# Single substitutions in a minibinder against steroid delta-isomerase

The binder covered a mixed surface of bacterial steroid delta-isomerase: a helical stretch with charged and nonpolar side chains, several strand residues, and an acidic, glycine-containing loop. The 94-residue minibinder met this surface mainly through its second and third helices. All structures and binding effects described here were computed, and none was measured.

Target sequence: MPTPTDLAQRQLDAYNSHDLEAFVACYHPEVEIRDFPAGTLRFSGHAAMRERYGPMFAQGTVHAALVGRVEEGAVVMDQEHVTGVGDEPLTAVAIYEVEGELIRRVWFVRPREEPAA

Starting binder sequence: MRRKRNLSREEAIELVEELIEELREAPSEELRKVMQEVFFEVRKKIPLGREHSRRFTRLNRDLGFVSDDPEEIRELAEALIELLEAILEEYRRQ

In silico complex, binder last:
Amino acid sequence: MPTPTDLAQRQLDAYNSHDLEAFVACYHPEVEIRDFPAGTLRFSGHAAMRERYGPMFAQGTVHAALVGRVEEGAVVMDQEHVTGVGDEPLTAVAIYEVEGELIRRVWFVRPREEPAA
Amino acid sequence: MRRKRNLSREEAIELVEELIEELREAPSEELRKVMQEVFFEVRKKIPLGREHSRRFTRLNRDLGFVSDDPEEIRELAEALIELLEAILEEYRRQ
Repeated sequence: MPTPTDLAQRQLDAYNSHDLEAFVACYHPEVEIRDFPAGTLRFSGHAAMRERYGPMFAQGTVHAALVGRVEEGAVVMDQEHVTGVGDEPLTAVAIYEVEGELIRRVWFVRPREEPAA
Repeated sequence: MRRKRNLSREEAIELVEELIEELREAPSEELRKVMQEVFFEVRKKIPLGREHSRRFTRLNRDLGFVSDDPEEIRELAEALIELLEAILEEYRRQ
């Protein structure tokens, strides 16, 4: 039986392998992707995930390096350094909530330096 | 080892102008795909200074997380157009 940490790692490995179907399979069919701390829903479901991650994985350049990980109950928080989205590195913090053997909700911490408007 | 293509200054200007026009003409429901194409073309063909590259990278990340609200997608497209216009102005000054 996978732990929440095992599931967070599984989707990270799929992301770094650019394996779209393995990545999507880590998530609940009704998965919610939200901002933190606002809680705003950005998108949900497998179809939306494929639409957003598919082109990125097809480019074959993205890589997320795990910097730190905290697990508390069914929640895992990953700090990452992401490269290959563009020519500059990004930082990211993702918060995963697991239900059963699937990731049910994800919150991405809002980047500190957002574009205007 | 991969390298960026060597477009002439005039070719780069023409490409950036074309990409801006494509963004302006696209309906909201196609904007995500058009923006994905713009990001691919610029990253492949247009060398950027560090400040423009940072904004480009953040906008590309934001495209992955923008909601399906047409207004939010259009706001992101406008931010990309503003960046492309700044890039264009920089080329014209060189």

Each design carried one binder substitution and was compared with the working design, the best found up to that point.

## Design 1: E72L

Glu72, in the binder's fourth helix, formed a salt bridge with the target's Arg42. With leucine there, the design ranked far worse, and the complex could not be modelled reliably. Leucine cannot pair with arginine's charge, so losing the bridge was the likely cause.

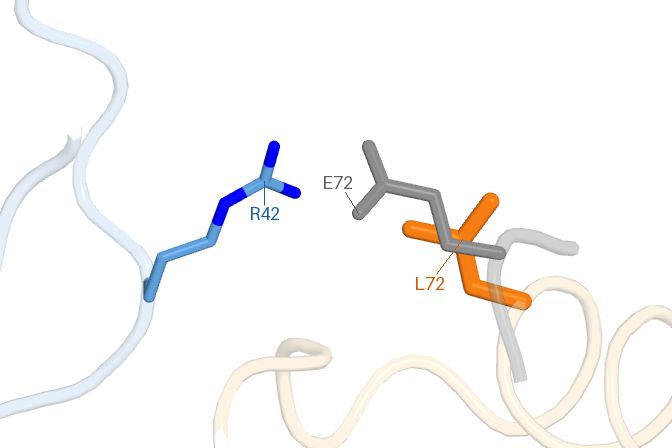
E72L beside target Arg42, with the old side chain in gray, the new one in orange and target residues in blue. Each close-up shows one of several predicted models, with close polar atoms joined by dashes; the text goes by what most predictions agree on, which may be fewer bonds.

## Design 2: R43F

From the second helix, binder Arg43 hydrogen-bonded to target Thr61 and the Gly84 backbone, lay against Gly86, and made a salt bridge with Asp87. Phenylalanine was predicted to be very harmful, leaving the binder's placement uncertain. An uncharged ring with no hydrogen-bond donors presumably could not satisfy this polar site.

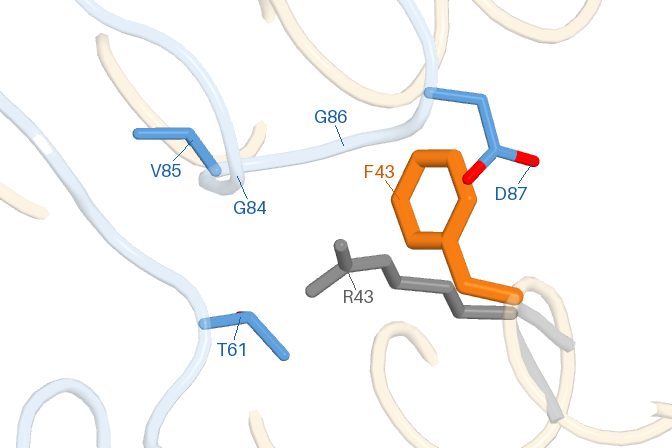
R43F laid onto the earlier design's pose, with target Thr61 and Gly84 through Asp87.

## Design 3: R50E

Arg50, in the binder's third helix, only grazed target Glu88. Reversing its charge left the rank about the same. The new glutamate sat near the like-charged Glu88, while binder Ser53 gained a hydrogen bond to that residue. The two effects may have offset each other, or the position may have been too peripheral to matter. The substitution was not kept.

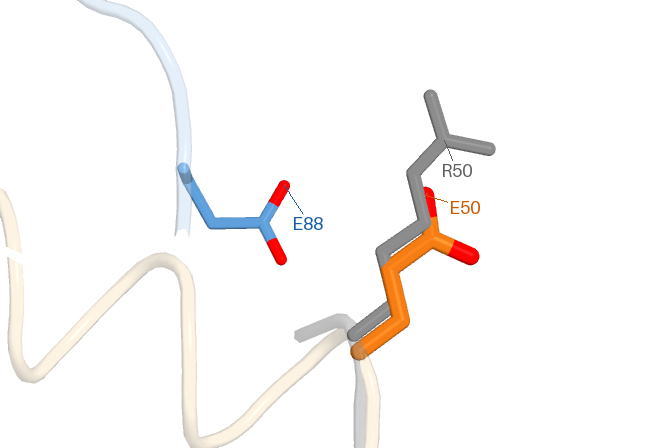
R50E near target Glu88.

## Design 4: V66E

Binder Val66, in the loop after the third helix, hydrogen-bonded through its backbone to target Arg52. The glutamate design ranked far lower and gave no dependable binding geometry. Because glutamate has the same backbone groups, the contacts did not explain this directly; the charged side chain may have disturbed the loop's shape.

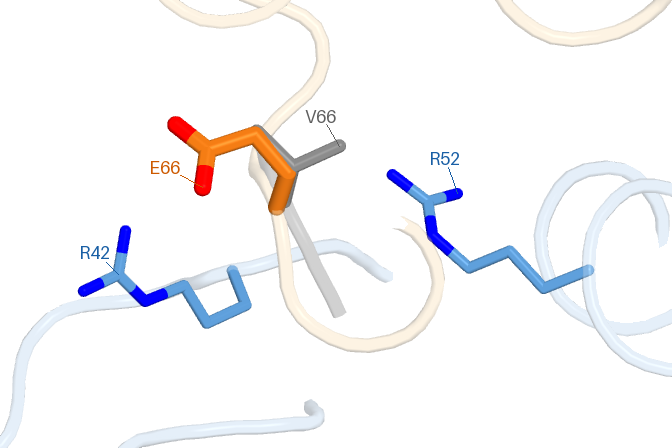
V66E with target Arg42 and Arg52.

## Design 5: Q36N

Gln36, in the binder's second helix, rested against target Pro55. Shortening it to asparagine produced a design that ranked better. Asn36 still met Pro55, while binder Phe40 lost contact with target Gln59. The shorter amide may have fitted more comfortably against the proline, although no new contact accounted for the gain. Q36N was carried forward in the working design.

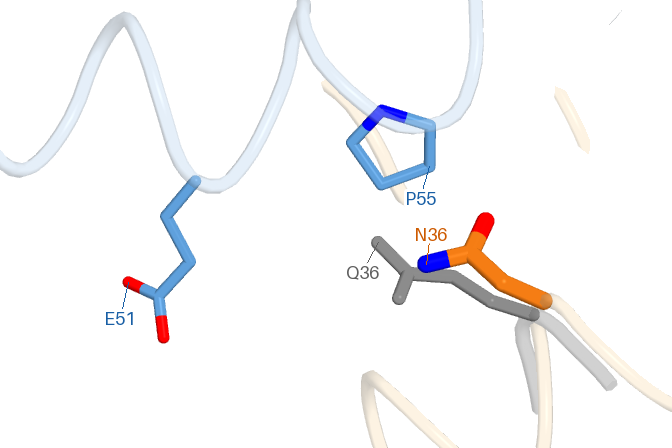
Q36N with target Glu51 and Pro55.

## Design 6: S53A

Ser53, in the binder's third helix, sat against target Glu88. Alanine was predicted to be harmful. It made only marginal contact with target Asp87 and Glu88, suggesting that serine's hydroxyl helped fill the space and suited the acidic surroundings.

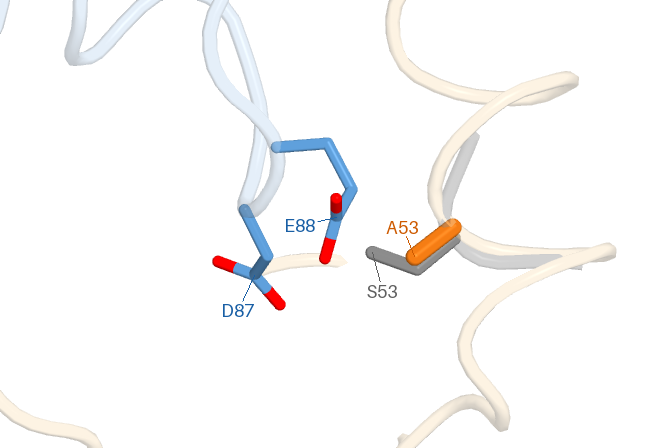
S53A beside target Asp87 and Glu88.

## Design 7: R43Y

In the working design, binder Arg43 hydrogen-bonded to target Gln59, Thr61 and the Gly84 backbone, touched Gly86, and paired with Asp87. Tyrosine ranked far worse, with no trustworthy placement of the binder. Its hydroxyl apparently could not replace arginine's charge and spread of donors, consistent with the phenylalanine result.

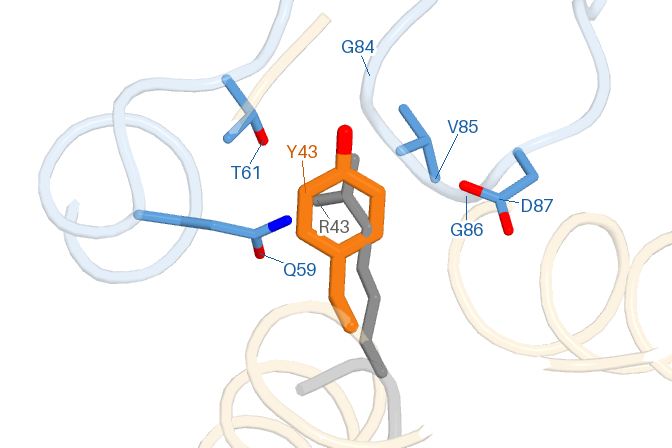
R43Y with target Gln59, Thr61 and Gly84 through Asp87.

## Design 8: D68S

Binder Asp68, in the loop before the fourth helix, formed a salt bridge with target Arg52 but also lay near the like-charged Glu51. The serine design ranked lower. Ser68 merely brushed target Arg42 and Arg52, and binder Lys4 gained a salt bridge to target Asp87. Pairing with Arg52 seemed to be worth more than that distant gain and any relief from repulsion.

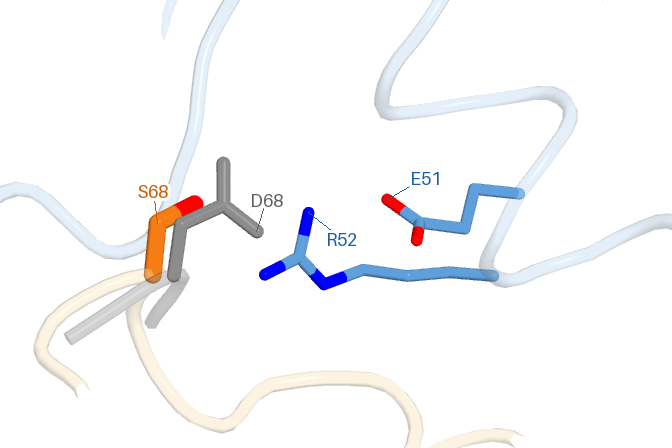
D68S with target Glu51 and Arg52.

## Design 9: R43K

Lysine preserved the positive charge with which binder Arg43 engaged target Asp87, amid its contacts with Gln59, Thr61, Gly84 and Gly86. The design ranked far lower. Lys43 kept the hydrogen bonds to Gln59, Thr61 and Gly84, but lost the salt bridge and the close fit against Thr61 and Gly86. Binder Thr57 also lost its hydrogen bond to the target's Glu88 backbone. Taken with the aromatic substitutions, this suggested that the site needed arginine's reach and flat guanidinium group as well as its charge.

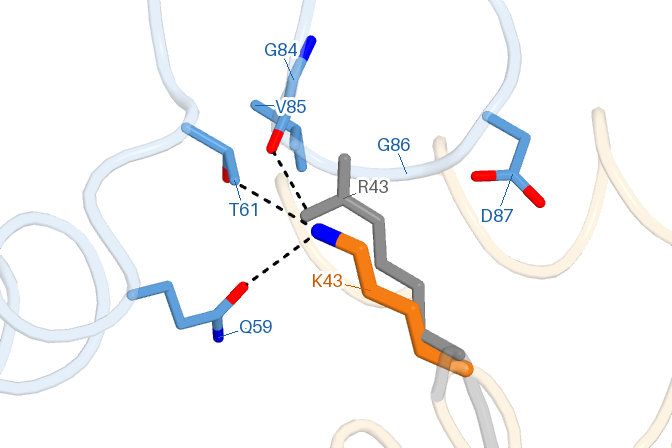
R43K with target Gln59, Thr61 and Gly84 through Asp87.

## Design 10: R32Q

Arg32, in the binder's second helix, lay along target Glu51 and Arg52, despite sharing the latter's charge. Glutamine was predicted to be strongly harmful, and the modelled complex became unreliable. The long arginine side chain may have supplied surface contact that outweighed the repulsion.

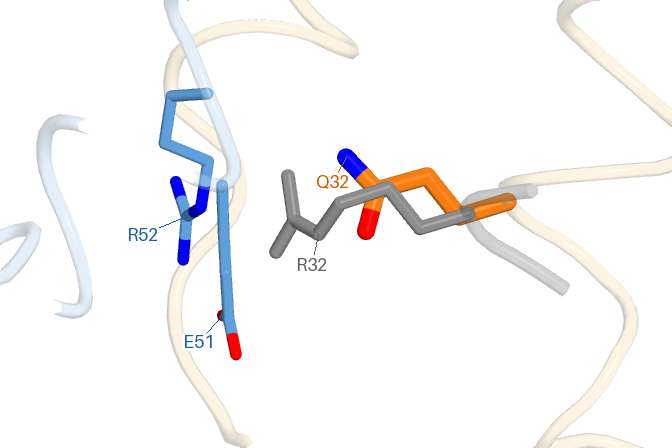
R32Q beside target Glu51 and Arg52.

## Design 11: R54K

Binder Arg54, in the third helix, leaned against target Glu88. Exchanging it for lysine was predicted to be harmless, with little change in rank. Lys54 made the same contact, so either long, basic side chain appeared adequate here. The working design retained arginine.

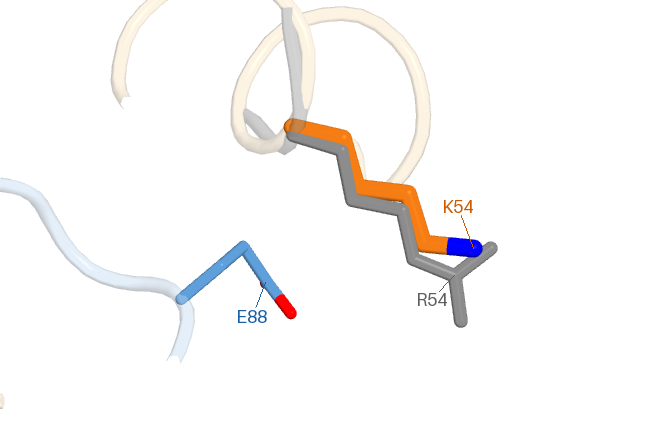
R54K beside target Glu88.

## Design 12: F65I

At the end of the binder's third helix, Phe65 contacted target Phe108. Isoleucine sent the design far down the ranking, and no convincing bound arrangement emerged. Although also hydrophobic, it is shorter and branched, and probably could not reproduce the ring's reach and broad contact.

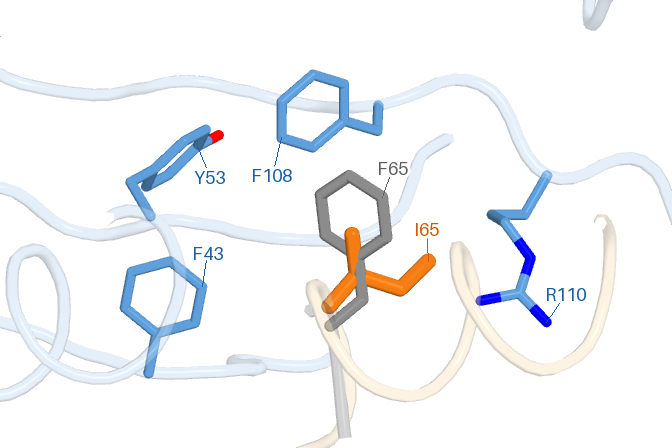
F65I among target Phe43, Tyr53, Phe108 and Arg110.

## Design 13: R32N

Asparagine replaced binder Arg32 where it ran alongside target Glu51 and Arg52. This design ranked worse, though the drop was smaller than with glutamine. Asn32 hydrogen-bonded to the Glu51 backbone but lost arginine's side-by-side contacts. Elsewhere, binder Thr57 lost contact with target Val85, and binder Asp68 no longer sat close to Glu51. Both amides seemed to be poor substitutes for arginine's length, with the new hydrogen bond perhaps compensating in part for asparagine.

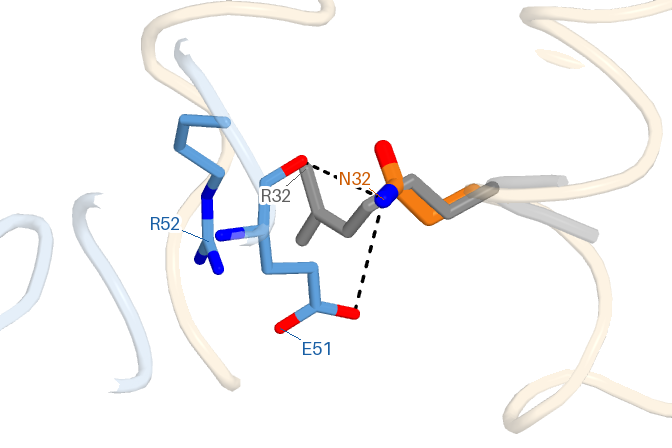
R32N with target Glu51 and Arg52.

## Design 14: S53K

Lysine was placed at binder Ser53, which adjoined target Glu88. The resulting design ranked far worse. Lys53 pressed against target Asp87 and Glu88 without forming a salt bridge to either. Since alanine had also ranked lower, the position appeared to favor a small polar residue, with lysine probably too bulky.

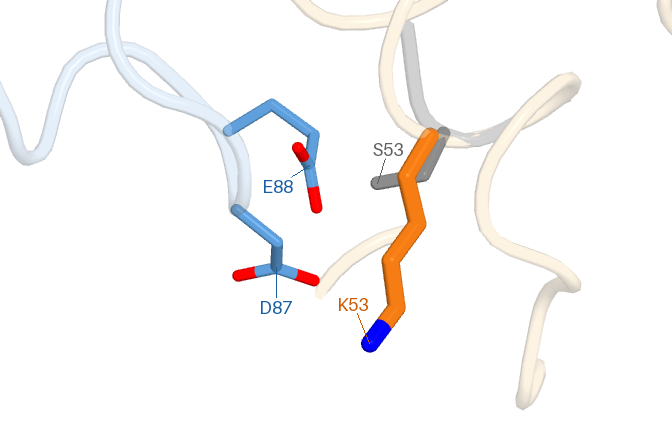
S53K with target Asp87 and Glu88.

## Design 15: G64I

Gly64, late in the binder's third helix, had only slight contact with target Phe43 and Arg52. With isoleucine, the design ranked far higher. Ile64 nestled against target Tyr53 and Met56, and its backbone hydrogen-bonded to Arg52. The side chain probably filled a hydrophobic space that glycine had left empty, and may also have steadied the helix. G64I joined Q36N in the working design.

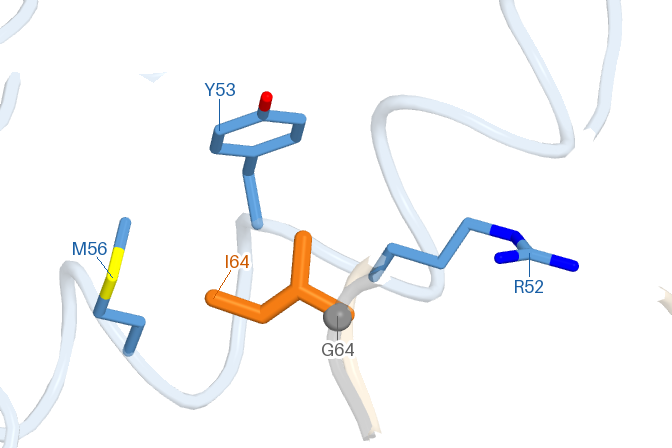
G64I with target Arg52, Tyr53 and Met56.

## Design 16: R61F

Binder Arg61, in the third helix, touched target Leu90 and sat near the like-charged Arg110. Phenylalanine ranked about level with it. The ring contacted target Val85, Leu90 and Ala92, while binder Arg54 gained a salt bridge to Glu88 and binder Arg58 reached Leu90. However, binder Arg43 lost a hydrogen bond to the target's Gly86 backbone, and binder Ser53 and Phe65 lost contact with target Glu88 and Ile33, respectively. Gains and losses apparently cancelled, and the substitution was not adopted.

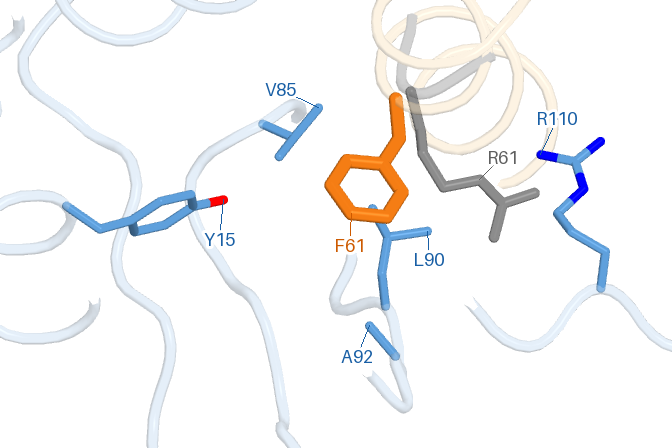
R61F among target Tyr15, Val85, Leu90, Ala92 and Arg110.

## The best design

The best design was Q36N+G64I. It ranked far better than the start, and its interface was predicted with confidence.

Final binder sequence: MRRKRNLSREEAIELVEELIEELREAPSEELRKVMNEVFFEVRKKIPLGREHSRRFTRLNRDLIFVSDDPEEIRELAEALIELLEAILEEYRRQ

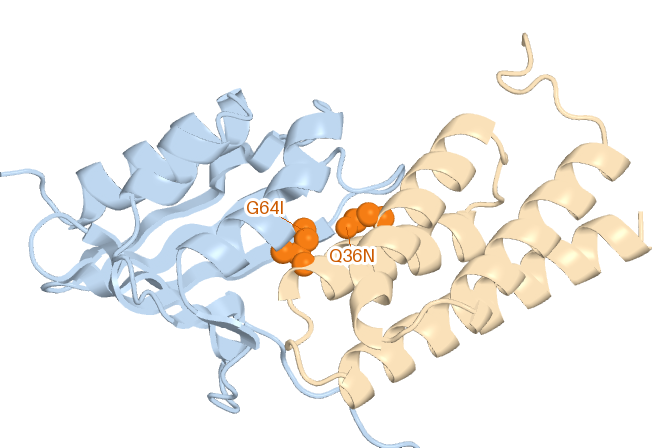
The final complex, with the target in pale blue, the binder in pale orange and the side chains that differ from the start as orange spheres.

## What the predictions favored

At the target's Gly84–Glu88 loop, the predictions favored arginine at binder position 43, linking Thr61, the loop backbone and Asp87, and a small polar serine at position 53. Binder Thr57 and Asn60 also hydrogen-bonded to that loop's backbone, but were not varied.

On the nonpolar surface, they favored isoleucine at binder position 64 against target Tyr53 and Met56, and phenylalanine at 65 against Ile33 and Phe108. Acidic residues at binder positions 68 and 72 complemented target Arg52 and Arg42. Along the target's helical stretch, the long Arg32 and the short Asn36 were the preferred binder residues.

Binder positions 50, 54 and 61 tolerated the substitutions tried. The predictions argued against removing the salt bridges at 43, 68 or 72, shortening Arg32, putting a bulky residue at 53 or an acid at 66, and assuming that a similar side chain would serve at 43 or 65.